# Minibinder variants against a Streptosporangiales chorismate lyase

The binder covers two adjoining patches on chorismate lyase from Streptosporangiales: a helical region with a proline-bearing loop, and a strand with the proline-rich loop that leads into it. It is a 74-residue minibinder with three helices. Helix 2 follows the target's strand, while helix 3 lies across the helical region.

Target sequence: MLQRIAPLPVSAEAFTDPRTRALLSHPGSTTCLLEHLLNDRLTVSALEVSRAAVGRTCPEAAAPLGLPADAPVLVRRTTLGIARRHVSRNLVLAPLGRLPWAERLLRSCAAPLGPQLPQPHHRRPLGLGVDAWSPGRAAACRWYLIIDPGSAQPALFIRETFNPQLFDPATSSRSPMESA

Starting binder sequence: DLFKDLDKAIEDFAKQPITLESIQKLSDDFHAAIIKANGGDKKKATFPALDPLGRKIEKHIKKTLVEALEKAEQ

The predicted pose of the binder on its target:
Amino acid sequence: MLQRIAPLPVSAEAFTDPRTRALLSHPGSTTCLLEHLLNDRLTVSALEVSRAAVGRTCPEAAAPLGLPADAPVLVRRTTLGIARRHVSRNLVLAPLGRLPWAERLLRSCAAPLGPQLPQPHHRRPLGLGVDAWSPGRAAACRWYLIIDPGSAQPALFIRETFNPQLFDPATSSRSPMESA
Amino acid sequence: DLFKDLDKAIEDFAKQPITLESIQKLSDDFHAAIIKANGGDKKKATFPALDPLGRKIEKHIKKTLVEALEKAEQ
Repeated sequence: MLQRIAPLPVSAEAFTDPRTRALLSHPGSTTCLLEHLLNDRLTVSALEVSRAAVGRTCPEAAAPLGLPADAPVLVRRTTLGIARRHVSRNLVLAPLGRLPWAERLLRSCAAPLGPQLPQPHHRRPLGLGVDAWSPGRAAACRWYLIIDPGSAQPALFIRETFNPQLFDPATSSRSPMESA
Repeated sequence: DLFKDLDKAIEDFAKQPITLESIQKLSDDFHAAIIKANGGDKKKATFPALDPLGRKIEKHIKKTLVEALEKAEQ
């Protein structure tokens, strides 16, 4: 199976769907916003927790987390859903040995991560764009850091990708100077 | 007033192109507003998700931000 590790950058302004733009810019819990937009409760339909070198799993996370490429991280991958429909896919990395609360959070098996995060004010946006959801199907995604309020260190790197059947990833060239 | 500050941050954000800079400013404005509402105590501005104030903030954000972005879609 071929795997795309880093999404392609796209300007958030280019996304035409305001719900997609809200998800990409939301300063609070993504889980809470998704439940509002979909008028239903999200559950974890798939969950994996593993250890890996940051450079092998998510090379774009290494520098923001202040890590060399071979540094070990705890990796949490989830799929959030409603009933039998997938809503989002999430990748979360925590440096090993840095913050016990962050490691403990990633090892939790039962709940969506968003409501458990320190809210909402220690986020550092890193990027947004379009990534593969399935063969031939692109999805809107974003990635950001959660900063530990006590130490000011990066605690988590988070990448969220949203089901394109629910949140339209379509873009346009809507620059006022370039529209024709 | 906390919610007035949050509304202003969302309104200002909706007037700007959506870039990493404007997203960062929205996040910073939210953080600053919450710190201000807690008397400038940075430590008290971090709320767990189950805290009643945190829940009110999340409810306000999801309604107000979506509405602001829909209005700006024009």

All structures and binding outcomes here are computed, not measured. Each trial applies one or more swaps to the current lead, which is initially the starting binder. Target residues are marked as such, and all others belong to the binder.

Trial 1. Judged against the current lead, I23→H/H31→Y confers diminished predicted binding. In helix 2, I23 rests against target S25 and P125, while H31 lies against target H121 and hydrogen-bonds to its backbone. The variant cannot be placed reliably on the target, so its contacts are unknown. A polar ring at 23 or a longer one at 31 could each disturb the fit.

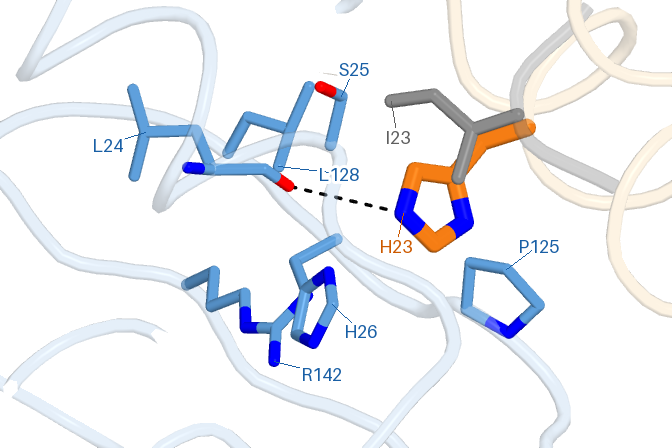
I23→H near target S25 and P125, with the old side chain gray, the new one orange and target residues blue. The close-ups each come from a single predicted structure, whose polar contacts are dashed; some don't hold up in repeat predictions, and the text doesn't count them.

Trial 2. The I34→K/L69→E variant's affinity is estimated to be far lower than the current lead's. I34 meets target P120 and H121, and L69 in helix 3 meets target R21 and A22. No dependable complex emerges. Placing charges at these packing sites is plausibly costly, even with a target arginine near the glutamate.

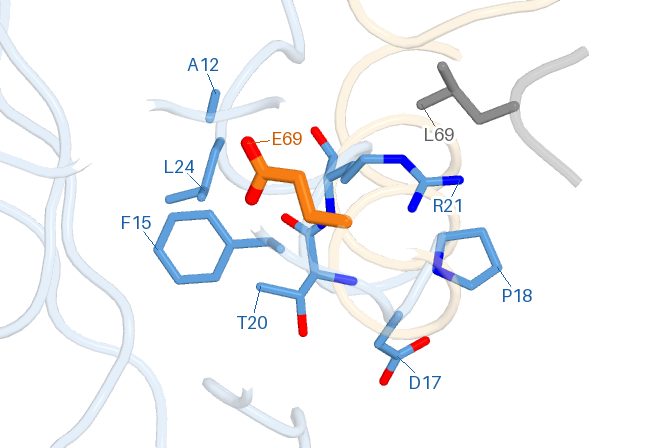
L69→E overlaid on the lead's pose, near target P18 and R21.

Trial 3. Between the current lead and the L20→I/S27→W variant, the better predicted binder is the lead, by a wide margin. Both positions face the strand from helix 2: L20 covers target P125, L126 and G127, and S27 hydrogen-bonds to the backbone of target R123. The variant's placement is uncertain, but tryptophan may be too bulky for a site so close to the target backbone.

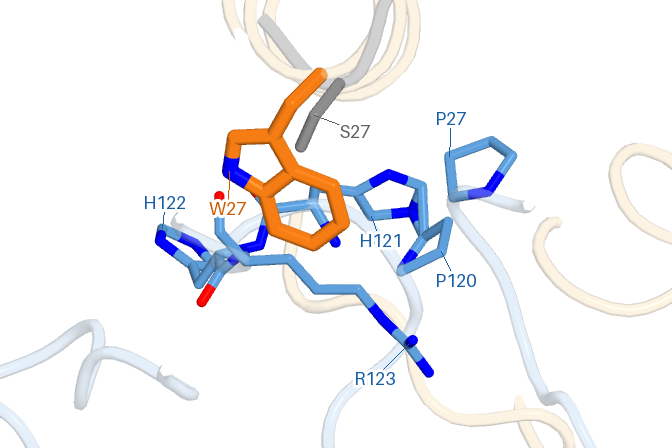
S27→W overlaid on the lead's pose, near target H121, H122 and R123.

Trial 4. E58→K/I61→P yields a much looser binder in the prediction. In helix 3, E58 touches target G28 and S29 and hydrogen-bonds to the latter's backbone, while I61 sits against target H26 and P27. The new contacts are unresolved. Lysine's side chain cannot accept a hydrogen bond, and proline tends to break helices, so either swap could be responsible.

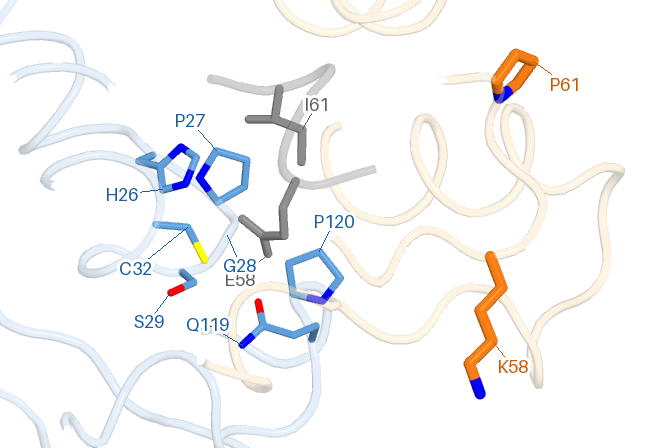
E58→K/I61→P overlaid on the lead's pose, beside target H26 through S29.

Trial 5. If A45→S/L65→S is made, binding is expected to be far poorer. Loop residue A45 only grazes target Q119 and H121, whereas L65 in helix 3 leans on target H26. Losing leucine's nonpolar bulk seems the likelier cause, though the swaps come together and give no trustworthy bound structure.

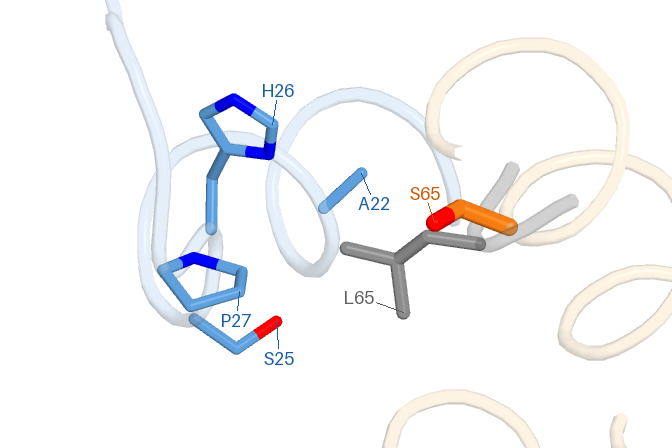
L65→S overlaid on the lead's pose, near target A22 and H26.

Trial 6. Relative to the current lead, I61→L confers sharply diminished modelled binding. I61 contacts target H26 and P27, and with leucine the binder has no well-defined position. The two side chains match in size and are both nonpolar, which suggests that this site depends on where the chain branches.

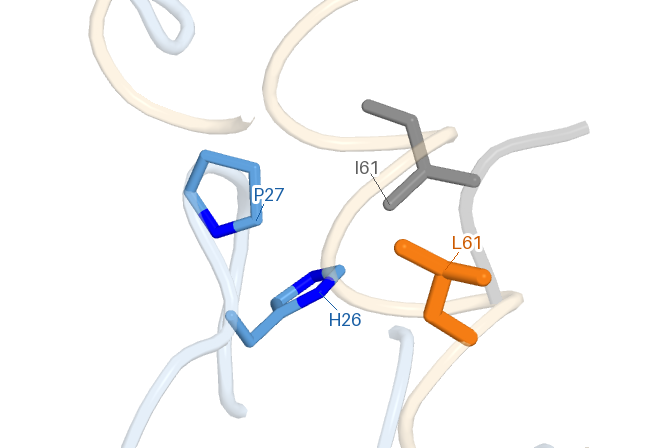
I61→L overlaid on the lead's pose, beside target H26 and P27.

Trial 7. The F30→L variant's affinity is computed to be far below the current lead's. F30 reaches from helix 2 to target P27, and the variant has no reliable placement. Aromatic rings stack well on proline, so leucine probably lacks the broad, flat face this contact needs.

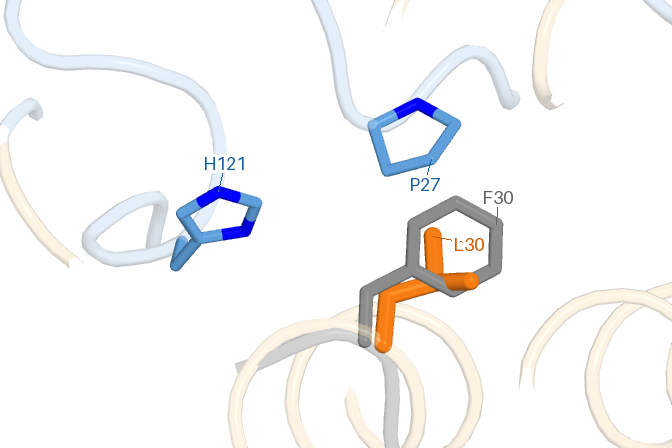
F30→L overlaid on the lead's pose, with target P27 and H121.

Trial 8. Of the current lead and the A49→R/K62→R variant, the lead is predicted to bind much better. Loop residue A49 touches target P115, and K62 in helix 3 lies against target L33 and H36. Where the arginines would sit is unclear, but their large charged ends might crowd either site.

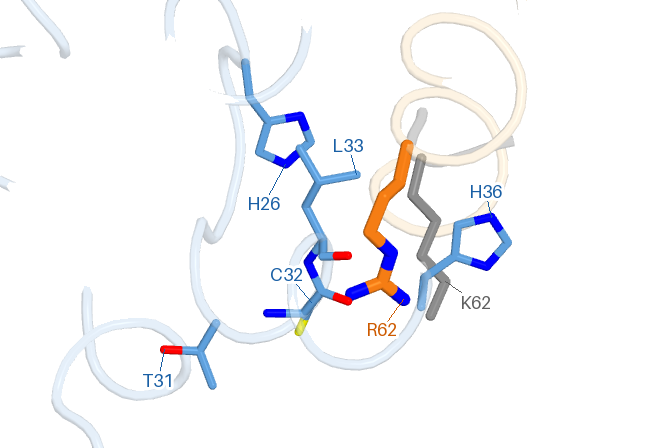
K62→R overlaid on the lead's pose, near target L33 and H36.

Trial 9. K62→S yields a far tighter predicted binder. S62 keeps the contacts with target L33 and H36 and adds a hydrogen bond to the backbone of target L33. Its neighbor K63 now reaches target H36 too. A small, uncharged side chain probably lets helix 3 settle more snugly than lysine does. This variant becomes the current lead.

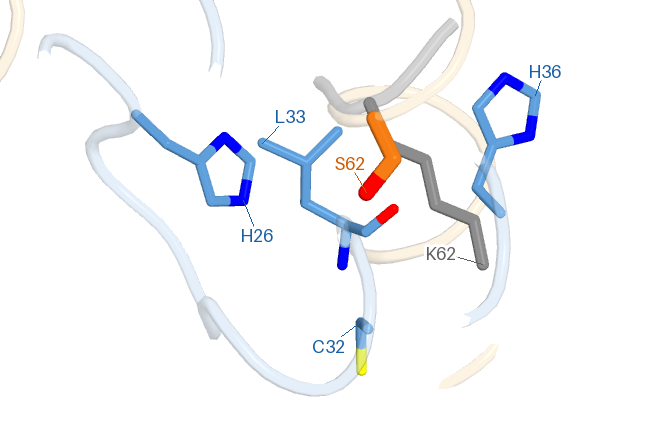
K62→S beside target C32, L33 and H36.

Trial 10. With L50→R/L69→G, binding is expected to be much poorer. In the loop, R50 only brushes target P115 and Q116, as leucine does. G69 gives up leucine's packing against target R21 and A22, and L65 also loses target A22. A new backbone hydrogen bond from A49 to target P115 does not compensate. The lost packing points to position 69, although that swap is not tested alone.

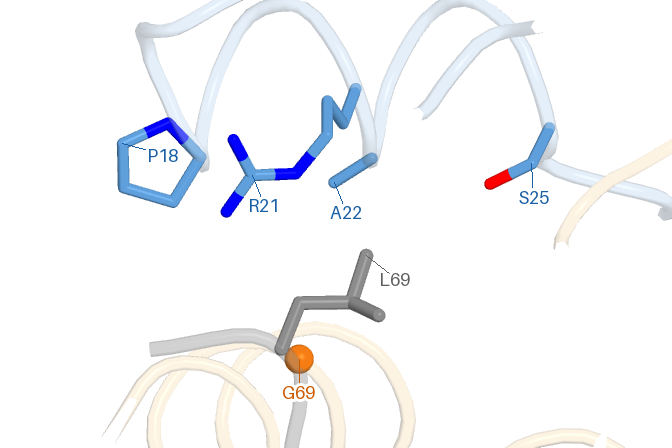
L69→G near target R21 and A22.

Trial 11. Compared with the current lead, L20→F confers greatly diminished predicted binding. F20 still touches target P125 and L126 but loses target G127, and L69 slips away from target R21. The larger, rigid ring may fit the strand poorly and shift the binder.

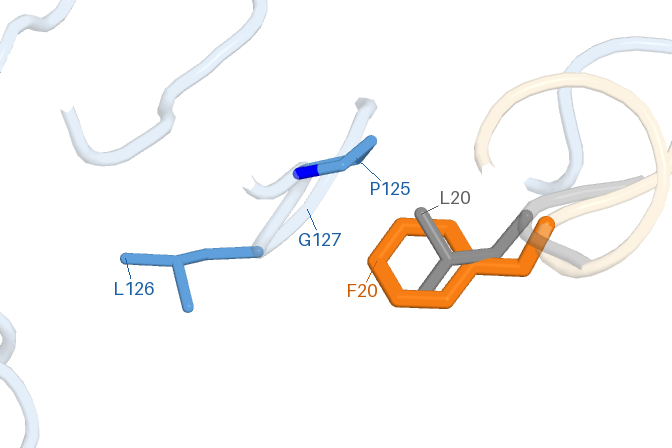
L20→F beside target P125, L126 and G127.

Trial 12. The F30→I/E58→R variant's estimated affinity is far lower than the current lead's. In the lead, F30 covers target P27 and G28, while E58 meets target G28, S29 and C32 and keeps its hydrogen bond to the target S29 backbone. The variant's binding arrangement is uncertain. As in trials 7 and 4, removing the aromatic ring or the carboxylate may undo the grip on this loop.

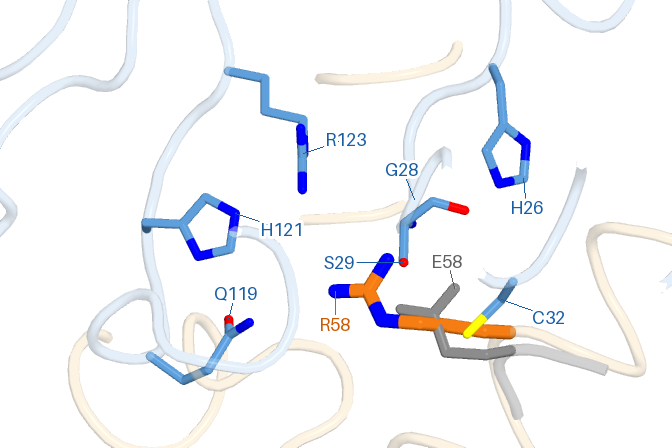
E58→R overlaid on the lead's pose, near target G28, S29 and C32.

Trial 13. Between the current lead and D28→R/K63→H, the prediction strongly favors the lead. D28 in helix 2 has no consistent target contact in the lead, and K63 rests on target H36. The variant gives no dependable complex, and these sparse contacts do not explain so large a loss.

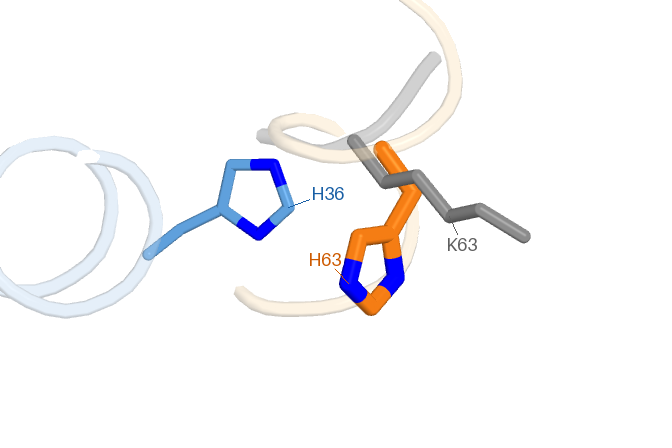
K63→H overlaid on the lead's pose, beside target H36.

Trial 14. I34→L/E73→L yields a binder predicted to be about equivalent to the current lead. L34 packs against target P120, which I34 now only skims. Near the end of helix 3, L73 keeps target P18 and trades a salt bridge with target R21 for packing against it. T46 gains a backbone hydrogen bond with target Q119, while S62 loses its bond to target L33. Gains and losses may cancel, and neither swap is kept.

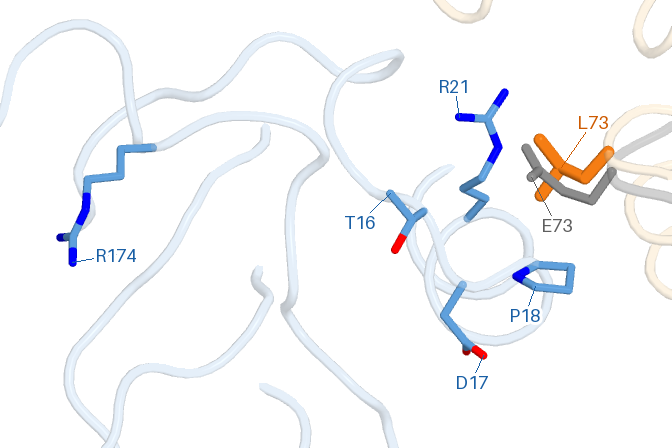
E73→L near target P18 and R21.

Trial 15. If E70→V/E73→A is made, binding is expected to be better. Both helix 3 positions touch target P18 before and after, although the salt bridge from E73 to target R21 disappears. Compact nonpolar side chains may suit the proline ring better than two glutamates, but their separate contributions are unknown. Both swaps pass into the current lead.

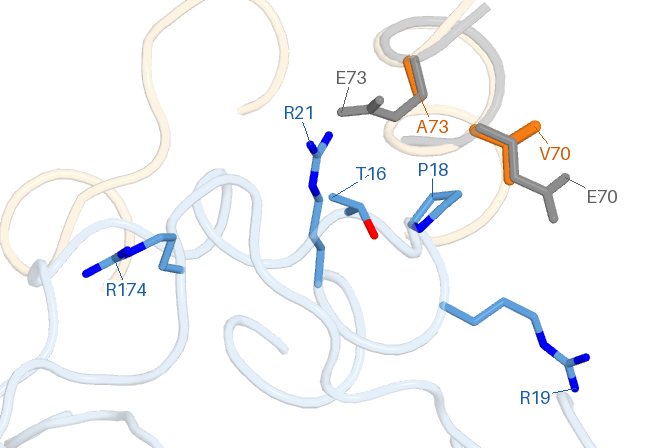
E70→V/E73→A near target P18 and R21.

Trial 16. Judged against the current lead, I35→V/P48→T confers improved predicted binding. V35 in helix 2 reaches target P120, where I35 has no stable contact. In the loop, T48 rests on target Q116, whereas P48 only grazes target Q119. H31 gains packing with target H121, and A49 gains a backbone hydrogen bond with target P115. Meanwhile Q24 and S27 lose their bonds to the backbone of target P125 and R123, respectively. Together the swaps seem to seat the binder more closely against the proline-rich loop, and both are kept.

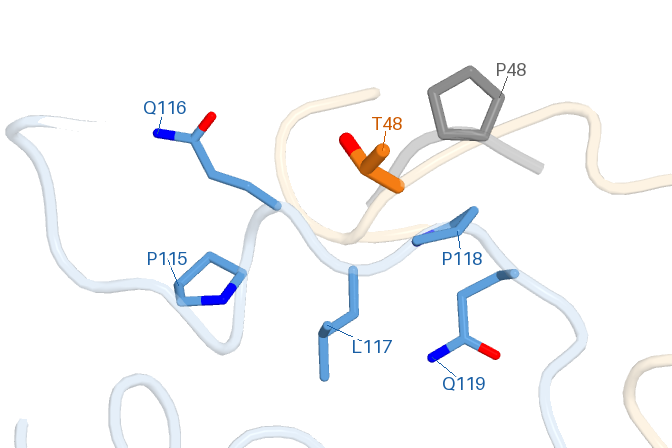
P48→T beside target P115 through Q119.

The best design overall carries I35→V/P48→T/K62→S/E70→V/E73→A. It is predicted to bind far better than the start, with a confidently modelled interface.

Final binder sequence: DLFKDLDKAIEDFAKQPITLESIQKLSDDFHAAIVKANGGDKKKATFTALDPLGRKIEKHISKTLVEALVKAAQ

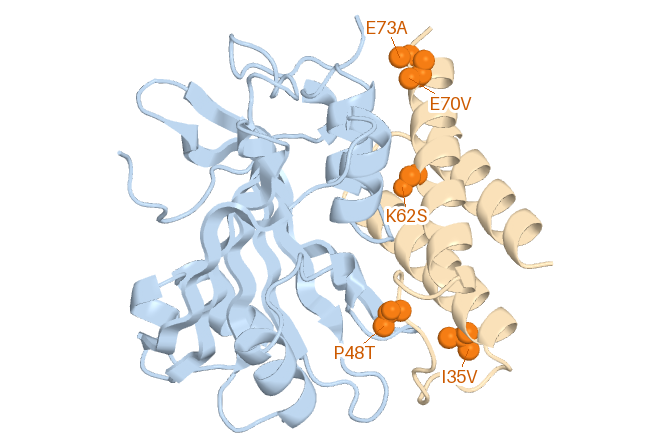
The final complex, with the target pale blue, the binder pale orange and side chains that differ from the start as orange spheres.

The predictions favor a close fit around target H26 through S29, with an aromatic ring at binder position 30 and isoleucine at 61. Even leucine substitutes poorly at either. Along the strand, they prefer leucine to phenylalanine at 20. Facing target L33 and H36, they strongly prefer a small serine to lysine at 62.

Paired swaps give less direct support for keeping glutamate at 58, a small polar residue at 27 and nonpolar bulk at 34, 65 and 69. They also favor compact nonpolar residues at 70 and 73 beside target P18, and V35 with T48 along target P115 through P120. The changes to avoid, on these predictions, are new long charged side chains at packing sites, added bulk against the strand, and proline or glycine within helix 3.